The surface this antibody Fv covers is mostly helical: a patch of leucines and tyrosines, with lysine and arginine at its rim and a loop carrying an aspartate alongside. It belongs to a ribosomal protein eL8/eL30/eS12/Gadd45 domain-containing protein from Opisthokonta.

Target sequence: MAKKKQVLEGISFKLPLAIKTGKYAVGYRQTLRLLRKNEVKYLVVAANFPSVLRKKLEYYSALLGDLPLTIYSGNNNELAKLCEFKHRASVVSILDEGEADLLGIQG

Starting design: VH: QVQLQQPGTELVNPGASLKMSCKTSGYTFTSPNIHWVKQTPGQGLEWIGAIIPANGATSYSQKFKGKATLTTDTSSSTAYMQLSSLTSEDSAVYYCARLKRGKLDYWGQGTSVTVSS VL: QIVLTQSPSSLAVSVGEKVTLSCKSSQSLLLSDLGKNILAWYQQKSGRSPKLLLHWADIRASGVPDRFTGSGSGTDFTLTISSVKAEDLAVYYCQQLDVEESTFGGGTKLEIK

Here is the predicted structure of the unmutated complex.
């Protein structure tokens, strides 16, 4: 196993930091409103997010050409727990990554 | 300062393959998609396909499936297009362009390909 | 696949005239979730690569003069040049920017006479 220590640089570490130090929104409808305004910098979706809606977000990400999207390995309960939200979260939009380097995950 | 640099001309024999480059600079290569466009002299523009450098995902116009292959090399910030089994109908100018925020805002200068024996 | 039909195929106008170029799409280009049309306009002068004029149908790219305006939604789009200058001699293309199958219109050649 050659890649065992890179987990600390992954989405599980960086997303909570982006939420703590940056700007974010939760929910699909808020994500659409923010996409209309060109304010979204990064998208994270839970593993159990409905596939029809996930494919729409993937399409918008590809269409915009500079909108990274990560599918979190956990479900909406686990994503909410990761981010310390009180309620389930299926989509998290990042407007300002703060001190996190979310683009480092994509490449 | 954003630049997409392409070789100016390529002379190739029928039946050969050609791999042409689109070397980028002045921006972070991994996010914006790279699109490829063909223009035959005196004709309009034809979309060939696109590639997402971050994950290598591609899409192709139906006309160019089997003809064109798009790849990237992230370490050199370069996109490539390979054209296979060249014929005189492949003689054209080929552009690469960057997609950012829903627009192809920067274009290469184009590679003029001439297929002749 | 989406077909874009541009009209006229060519025209010649005098400096200072108003020019209207049409682009019609076989399918709606409106992304209702985003309220945006996935259509762009390009100018291409002889011997040069295309230059973006407008994206999202009506948003001017940086550095594009105010005399260039875009309008329309859904299937019918228009590029207007309010007062043509000699430097506007070019071919104008519309493009729908779908990531899976993007297409260009056939172009409109604008000549100055």
């Amino acid at each position: 196993m050659a890649k065992k220590k890179q987990v600390l640089e992954g989405i599980s570490f960086k997303l909570p930091l982006a939420i703590k130090t940056g700007k974010y929104a939760v929910g699909y409808r808020q994500t659409l409103r923010l996409l209309r305004k060109n304010e979204v910098k990064y998208l994270v979706v839970a593993a159990n997010f409905p596939s029809v809606l996930r494919k729409k977000l993937e399409y918008y990400s590809a269409l915009l050409g500079d909108l990274p999207l990560t599918i979190y390995s956990g479900n909406n309960n686990e994503l909410a727990k990761l981010c310390e939200f009180k309620h389930r979260a299926s989509v998290v939009s990042i407007l300002d990554e703060g001190e996190a380097d979310l683009l480092g995950i994509q490449g | 300062q954003v630049q997409l640099q392409q070789p100016g001309t390529e002379l190739v024999n029928p039946g050969a393959s050609l791999k042409m480059s689109c070397k980028t600079s002045g921006y972070t290569f991994t996010s914006p998609n790279i699109h490829w466009v063909k223009q035959t002299p005196g004709q309009g523009l034809e979309w060939i396909g696109a590639i997402i450098p971050a994950n290598g995902a591609t899409s192709y116009s139906q006309k160019f499936k089997g003809k064109a292959t798009l790849t990237t090399d992230t370490s050199s910030s370069t996109a490539y297009m390979q054209l296979s089994s060249l014929t005189s109908e492949d003689s054209a100018v080929y552009y690469c362009a960057r997609l950012k925020r829903g627009k192809l805002d920067y274009w290469g200068q184009g590679t003029s390909v001439t297929v002749s024996s | 696949q989406i077909v874009l039909t541009q009209s006229p195929s060519s025209l010649a106008v005098s400096v200072g005239e108003k020019v209207t170029l049409s682009c019609k799409s076989s399918q709606s280009l409106l992304l209702s979730d985003l309220g945006k049309n996935i259509l762009a306009w390009y100018q291409q002068k002889s011997g040069r690569s295309p230059k973006l004029l407008l994206h999202w149908a009506d948003i001017r790219a940086s550095g594009v003069p105010d005399r260039f305006t875009g309008s329309g939604s859904g299937t019918d789009f228009t590029l207007t040049i309010s007062s043509v200058k000699a430097e506007d001699l070019a071919v104008y293309y519309c493009q729908q920017l779908d990531v899976e199958e993007s297409t260009f219109g056939g172009g409109t050649k604008l000549e100055i006479k």

Residues are numbered sequentially along each chain, not by an antibody scheme. Every structure here is modelled, and every verdict on binding is a prediction drawn from those models rather than a measurement. Each step is compared with the baseline, the best design so far.

Q: Could you tell me whether light-chain L31F+K36D improves affinity for the target?

A: No, predicted affinity drops sharply. In the baseline, light-chain L31 rests on target Y59 and light-chain K36 lies against target R36. An aspartate near that arginine looks attractive on paper, but the variant cannot be placed reliably on the target, and neither change can be blamed alone.

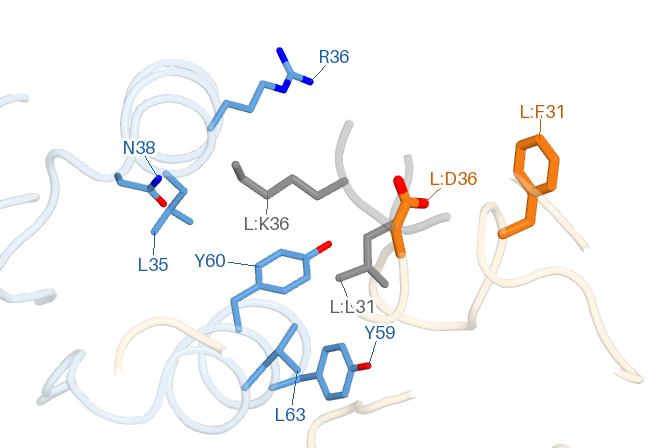
Light-chain L31F+K36D laid onto the baseline pose near target R36 and Y59, with old side chains gray, new ones orange and target residues blue. In every panel, a dashed line is a polar contact in that particular model; some don't hold up in repeat predictions, and the text doesn't count them.

Q: Does heavy-chain A54I + light-chain S32D strengthen the binder's hold?

A: No, modelled binding gets weaker. Heavy-chain A54 grazes target Q106, and light-chain S32 grazes target R36. Neither replacement finds a lasting contact, though such small losses hardly explain the decline.

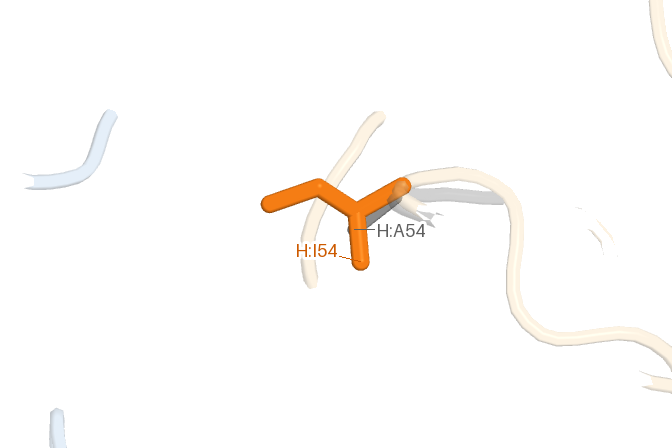
Heavy-chain A54I, with the old binder laid onto the new pose and no target residue close enough to draw.

Q: True or false: heavy-chain P32Y+L99A + light-chain L97I would outperform the baseline.

A: False, it is predicted to underperform badly. All three original residues sit at the fringe of the target's A62 to G65 stretch, and the variant has no dependable pose. They may help shape the binding loops more than their faint contacts suggest.

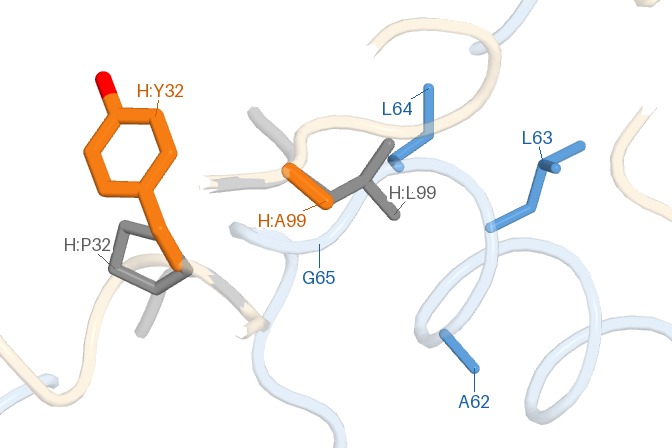
Heavy-chain P32Y+L99A laid onto the baseline pose beside target A62, L63, L64 and G65.

Q: How would binding shift with heavy-chain L99Y + light-chain D33W+V99L?

A: It is expected to weaken greatly. Light-chain D33 forms a salt bridge with target K56 and a hydrogen bond with target Y60, and tryptophan cannot supply that charge. The other changes add bulk near target A62 and L63. With no convincing pose for the variant, lost charge and crowding both remain possible causes.

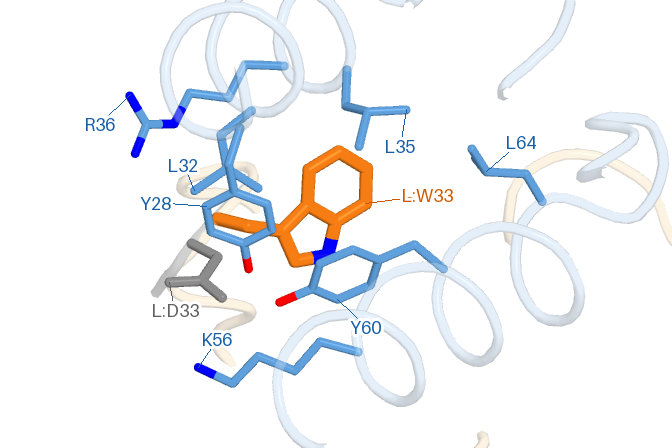
Light-chain D33W laid onto the baseline pose near target R36, K56 and Y60.

Q: Does heavy-chain P32Y + light-chain L34E+K36M favour binding or disfavour it?

A: It strongly disfavours it in the model. Light-chain L34 nestles against target L35 and Y60, a greasy spot that probably suits glutamate poorly. The other changes fall beside target G65 and R36 and may contribute, but the new pose is too uncertain to tell.

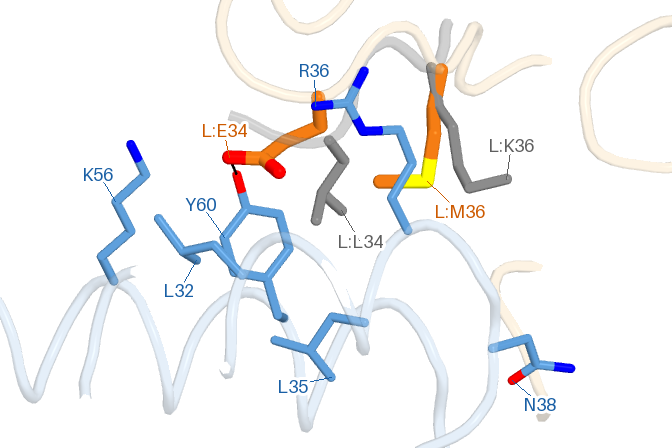
Light-chain L34E+K36M near target L35, R36 and Y60.

Q: Would you say heavy-chain A54H improves affinity?

A: No, computed affinity drops. The alanine only brushes target Q106, yet with histidine the binder loses its well-defined placement. The contacts offer no clear reason.

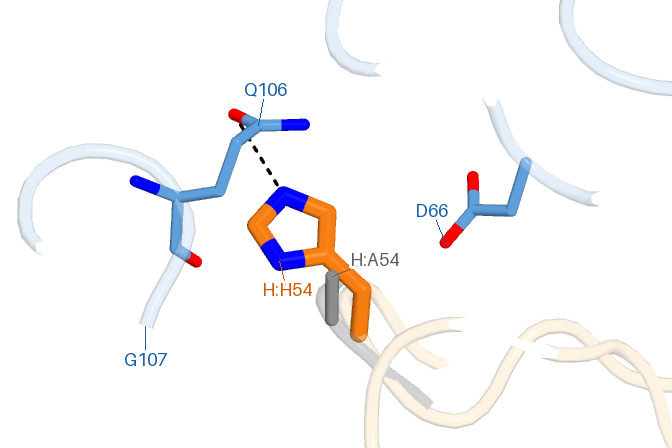
Heavy-chain A54H with target D66, Q106 and G107.

Q: Does heavy-chain G102I + light-chain L31R strengthen the grip on the target?

A: No, predicted binding gets far weaker. Heavy-chain G102 makes a backbone-to-backbone hydrogen bond with target L64, a close approach that a branched side chain might obstruct. Arginine also puts a charge where light-chain L31 meets target Y59. No trustworthy pose emerges to separate these ideas.

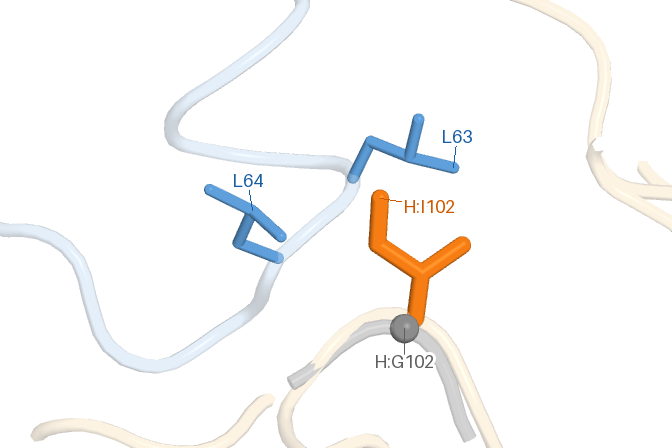
Heavy-chain G102I laid onto the baseline pose beside target L63 and L64.

Q: True or false: heavy-chain A54L would bind better than the baseline.

A: False, it is predicted to underperform. The leucine merely skims target G107. Elsewhere, heavy-chain G102 gains a backbone hydrogen bond with target L63, but heavy-chain K100 and R101 stop packing against target D66, and R101 loses its hydrogen bond to the target N38 backbone. Those losses may outweigh the gain.

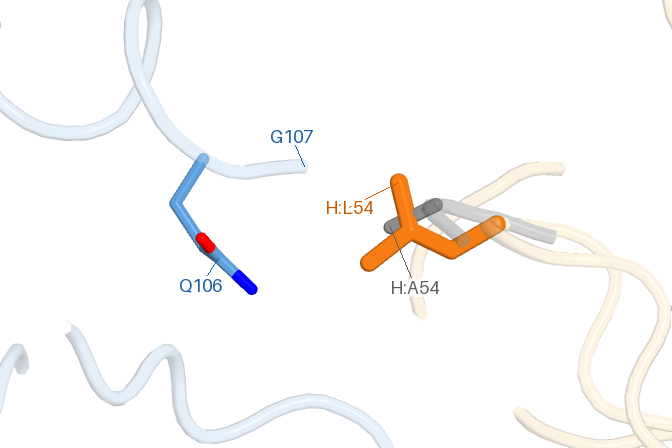
Heavy-chain A54L with target Q106 and G107.

Q: How would binding shift if the binder took on heavy-chain S31Q+G102H + light-chain I38L?

A: The prediction is a steep weakening. Heavy-chain S31 lightly touches target G65 and D66, and light-chain I38 leans on target L63; the variant settles into no clear pose. Replacing heavy-chain G102 again accompanies a large loss, which suggests glycine matters there without proving it.

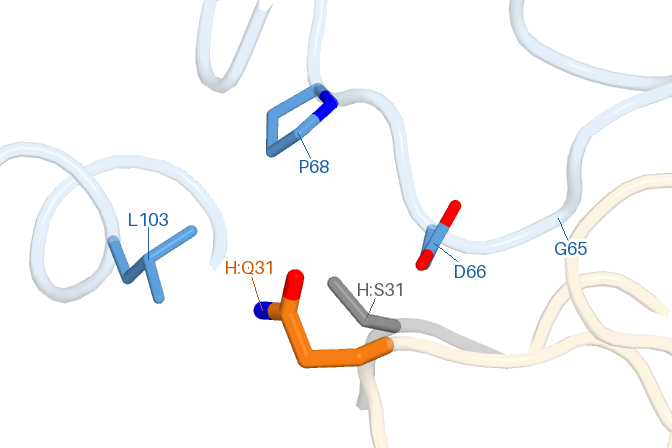
Heavy-chain S31Q laid onto the baseline pose near target G65, D66, P68 and L103.

Q: Does heavy-chain T30I+A54L + light-chain S102P favour binding or disfavour it?

A: It favours predicted binding, and this variant replaces the starting design as the baseline. Heavy-chain T30 only grazes target G107, whereas isoleucine sits against target L103. Heavy-chain L54 now packs against target P68 and Q106, so the pair seems to extend the nonpolar interface. Light-chain position 102 makes no stable contact before or after. Since A54L alone fares worse, any benefit from it apparently depends on its companions.

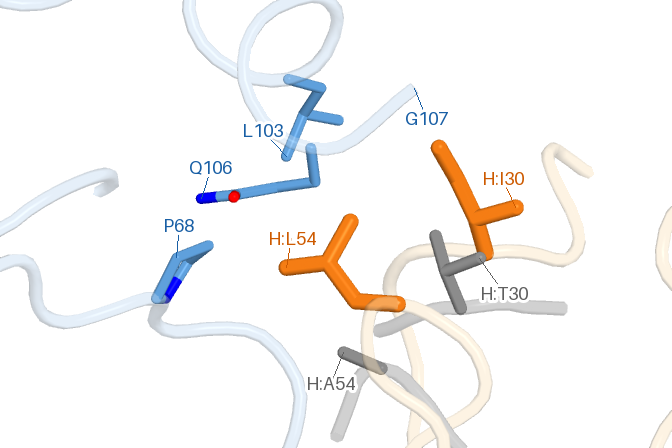
Heavy-chain T30I+A54L with target P68, L103, Q106 and G107.

Q: Could you tell me whether heavy-chain A57G + light-chain G35Q improves affinity?

A: Yes, predicted affinity improves, and both changes join the baseline. Light-chain Q35 reaches target R36, where glycine has no side chain to offer. Heavy-chain position 57 has no steady contact either way. The new packing is a plausible cause, although an effect on heavy-chain loop shape cannot be excluded.

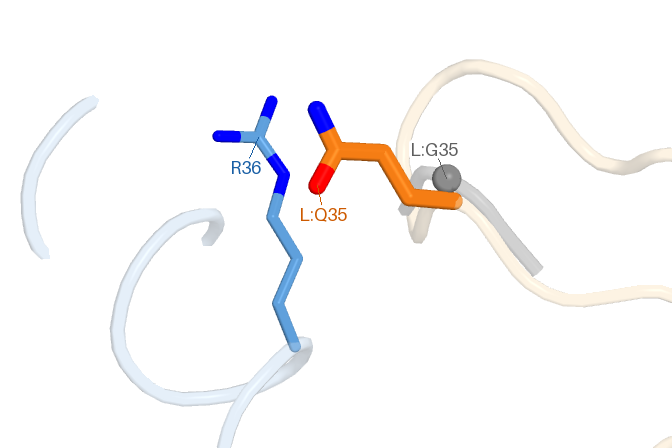
Light-chain G35Q beside target R36.

Q: Does light-chain L34W strengthen the binder's hold?

A: No, computed binding gets weaker. Tryptophan keeps leucine's contacts with target L35 and Y60 and adds target R36 and L64. However, light-chain Q35 and K36 both lose their packing against target R36, and K36 loses a hydrogen bond to its backbone. The big ring appears to gain ground at its neighbours' expense.

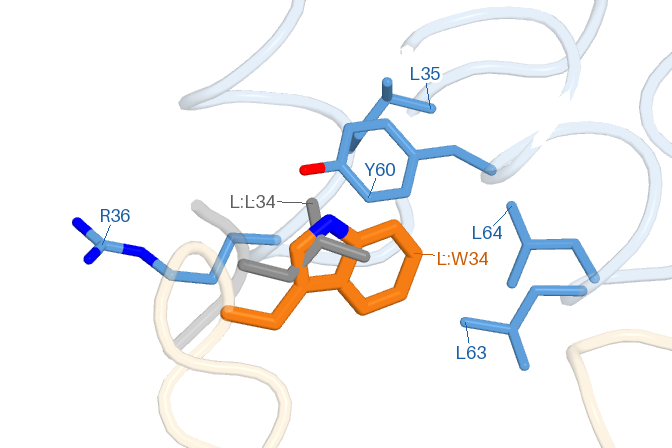
Light-chain L34W among target L35, R36, Y60 and L64.

Q: True or false: heavy-chain I30F+S31N+R101V would outperform the baseline.

A: False, it is expected to fall far behind. Heavy-chain R101 forms a salt bridge with target D66 and hydrogen bonds to target N38 and V40. Valine has neither the charge nor the reach for that network, making it the leading suspect. Still, the other changes both alter residues touching target L103, and the variant's pose is unresolved.

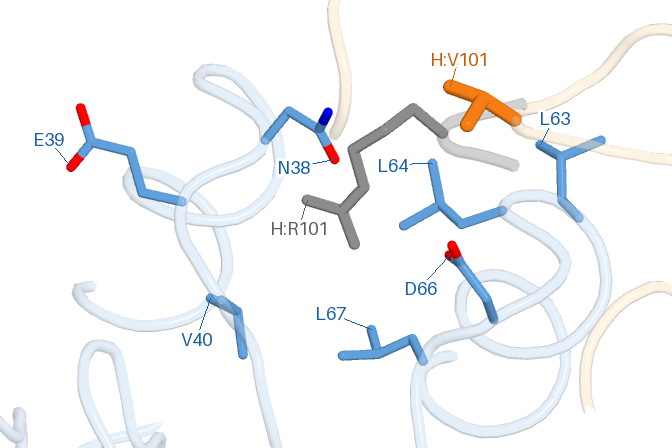
Heavy-chain R101V near target N38, V40, L64 and D66.

Q: How would binding shift with light-chain V99P?

A: It is predicted to strengthen, and the change is carried forward. Proline touches the same target residues as valine: Y59, A62 and L63. The contacts therefore don't explain the gain; perhaps the rigid ring holds the loop in a shape that fits.

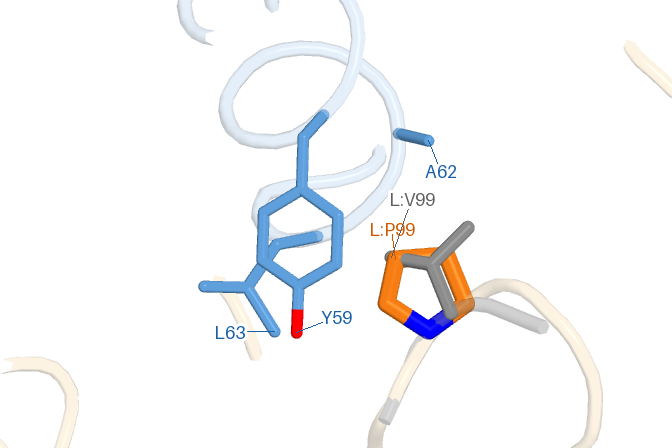
Light-chain V99P against target Y59, A62 and L63.

Q: Does heavy-chain I30T+K100Y + light-chain P99V favour binding or disfavour it?

A: It heavily disfavours modelled binding. Heavy-chain T30 scarcely reaches target L103, and heavy-chain Y100 touches target D66 without lysine's salt bridge. Heavy-chain R101 loses hydrogen bonds to target N38 and V40, though heavy-chain S31 gains contacts with target D66 and L103. Undoing the proline probably costs something, given the previous step, and the thinner polar network may add to it.

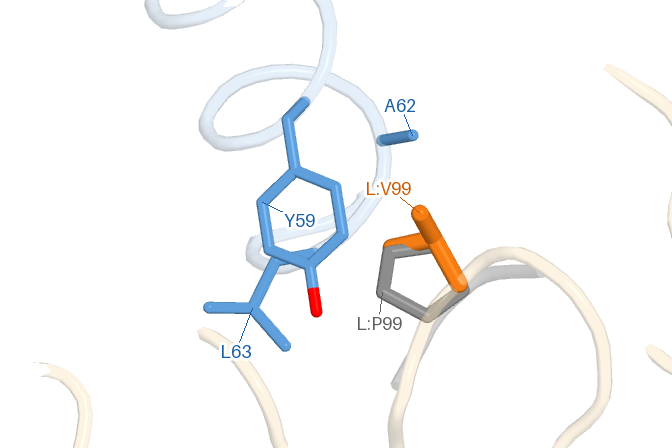
Light-chain P99V against target Y59, A62 and L63.

Q: Would you say light-chain D98E improves affinity?

A: No, predicted affinity drops. Glutamate keeps aspartate's packing against target Y59 and even adds a hydrogen bond to it, so the contacts don't account for the loss. The longer side chain may cost more to hold in place.

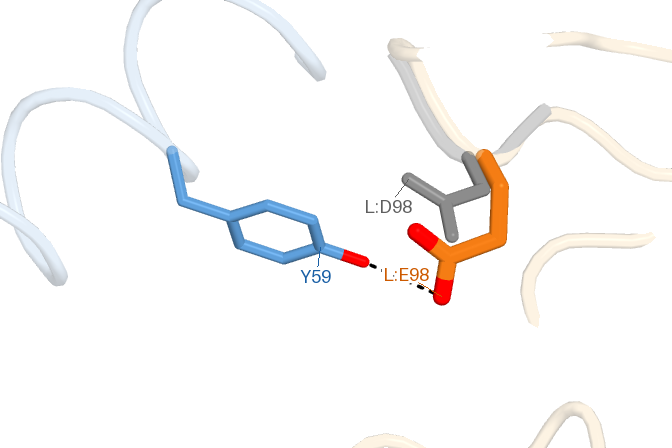
Light-chain D98E beside target Y59.

The best design overall is the baseline reached with light-chain V99P. It carries heavy-chain T30I+A54L+A57G and light-chain G35Q+V99P+S102P, has a confidently modelled interface, and is predicted to bind far better than the start.

Final design: VH: QVQLQQPGTELVNPGASLKMSCKTSGYTFISPNIHWVKQTPGQGLEWIGAIIPLNGGTSYSQKFKGKATLTTDTSSSTAYMQLSSLTSEDSAVYYCARLKRGKLDYWGQGTSVTVSS VL: QIVLTQSPSSLAVSVGEKVTLSCKSSQSLLLSDLQKNILAWYQQKSGRSPKLLLHWADIRASGVPDRFTGSGSGTDFTLTISSVKAEDLAVYYCQQLDPEEPTFGGGTKLEIK

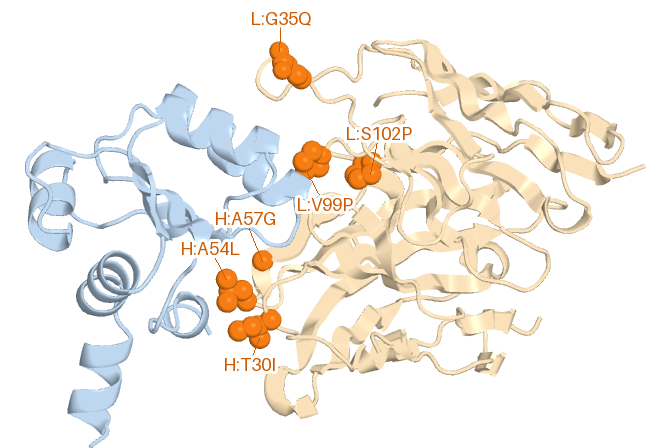
The final complex, with the target pale blue, the binder pale orange and side chains that differ from the start as orange spheres.

So what does this target want? Around target N38 and D66, the predictions favour long, positive side chains at heavy-chain K100 and R101, with heavy-chain G102 allowing a close backbone approach to target L64. Across target L35, Y59, Y60, L63 and L64, they favour nonpolar cover from light-chain L31, L34, I38, W56 and P99, with the proline the only gain shown in isolation. At the rim, light-chain D33 supplies a negative charge for target K56, while light-chain K36 lies along target R36. Aliphatic side chains at heavy-chain 30 and 54, introduced together, extend the interface to target P68 and L103.

The predictions argue against tryptophan at light-chain 34, glutamate at light-chain 98, and enlarging heavy-chain 54 on its own. Less certainly, because these changes come in groups, they also argue against removing the salt bridges, putting charge on the nonpolar patch, or giving heavy-chain G102 a bulky side chain.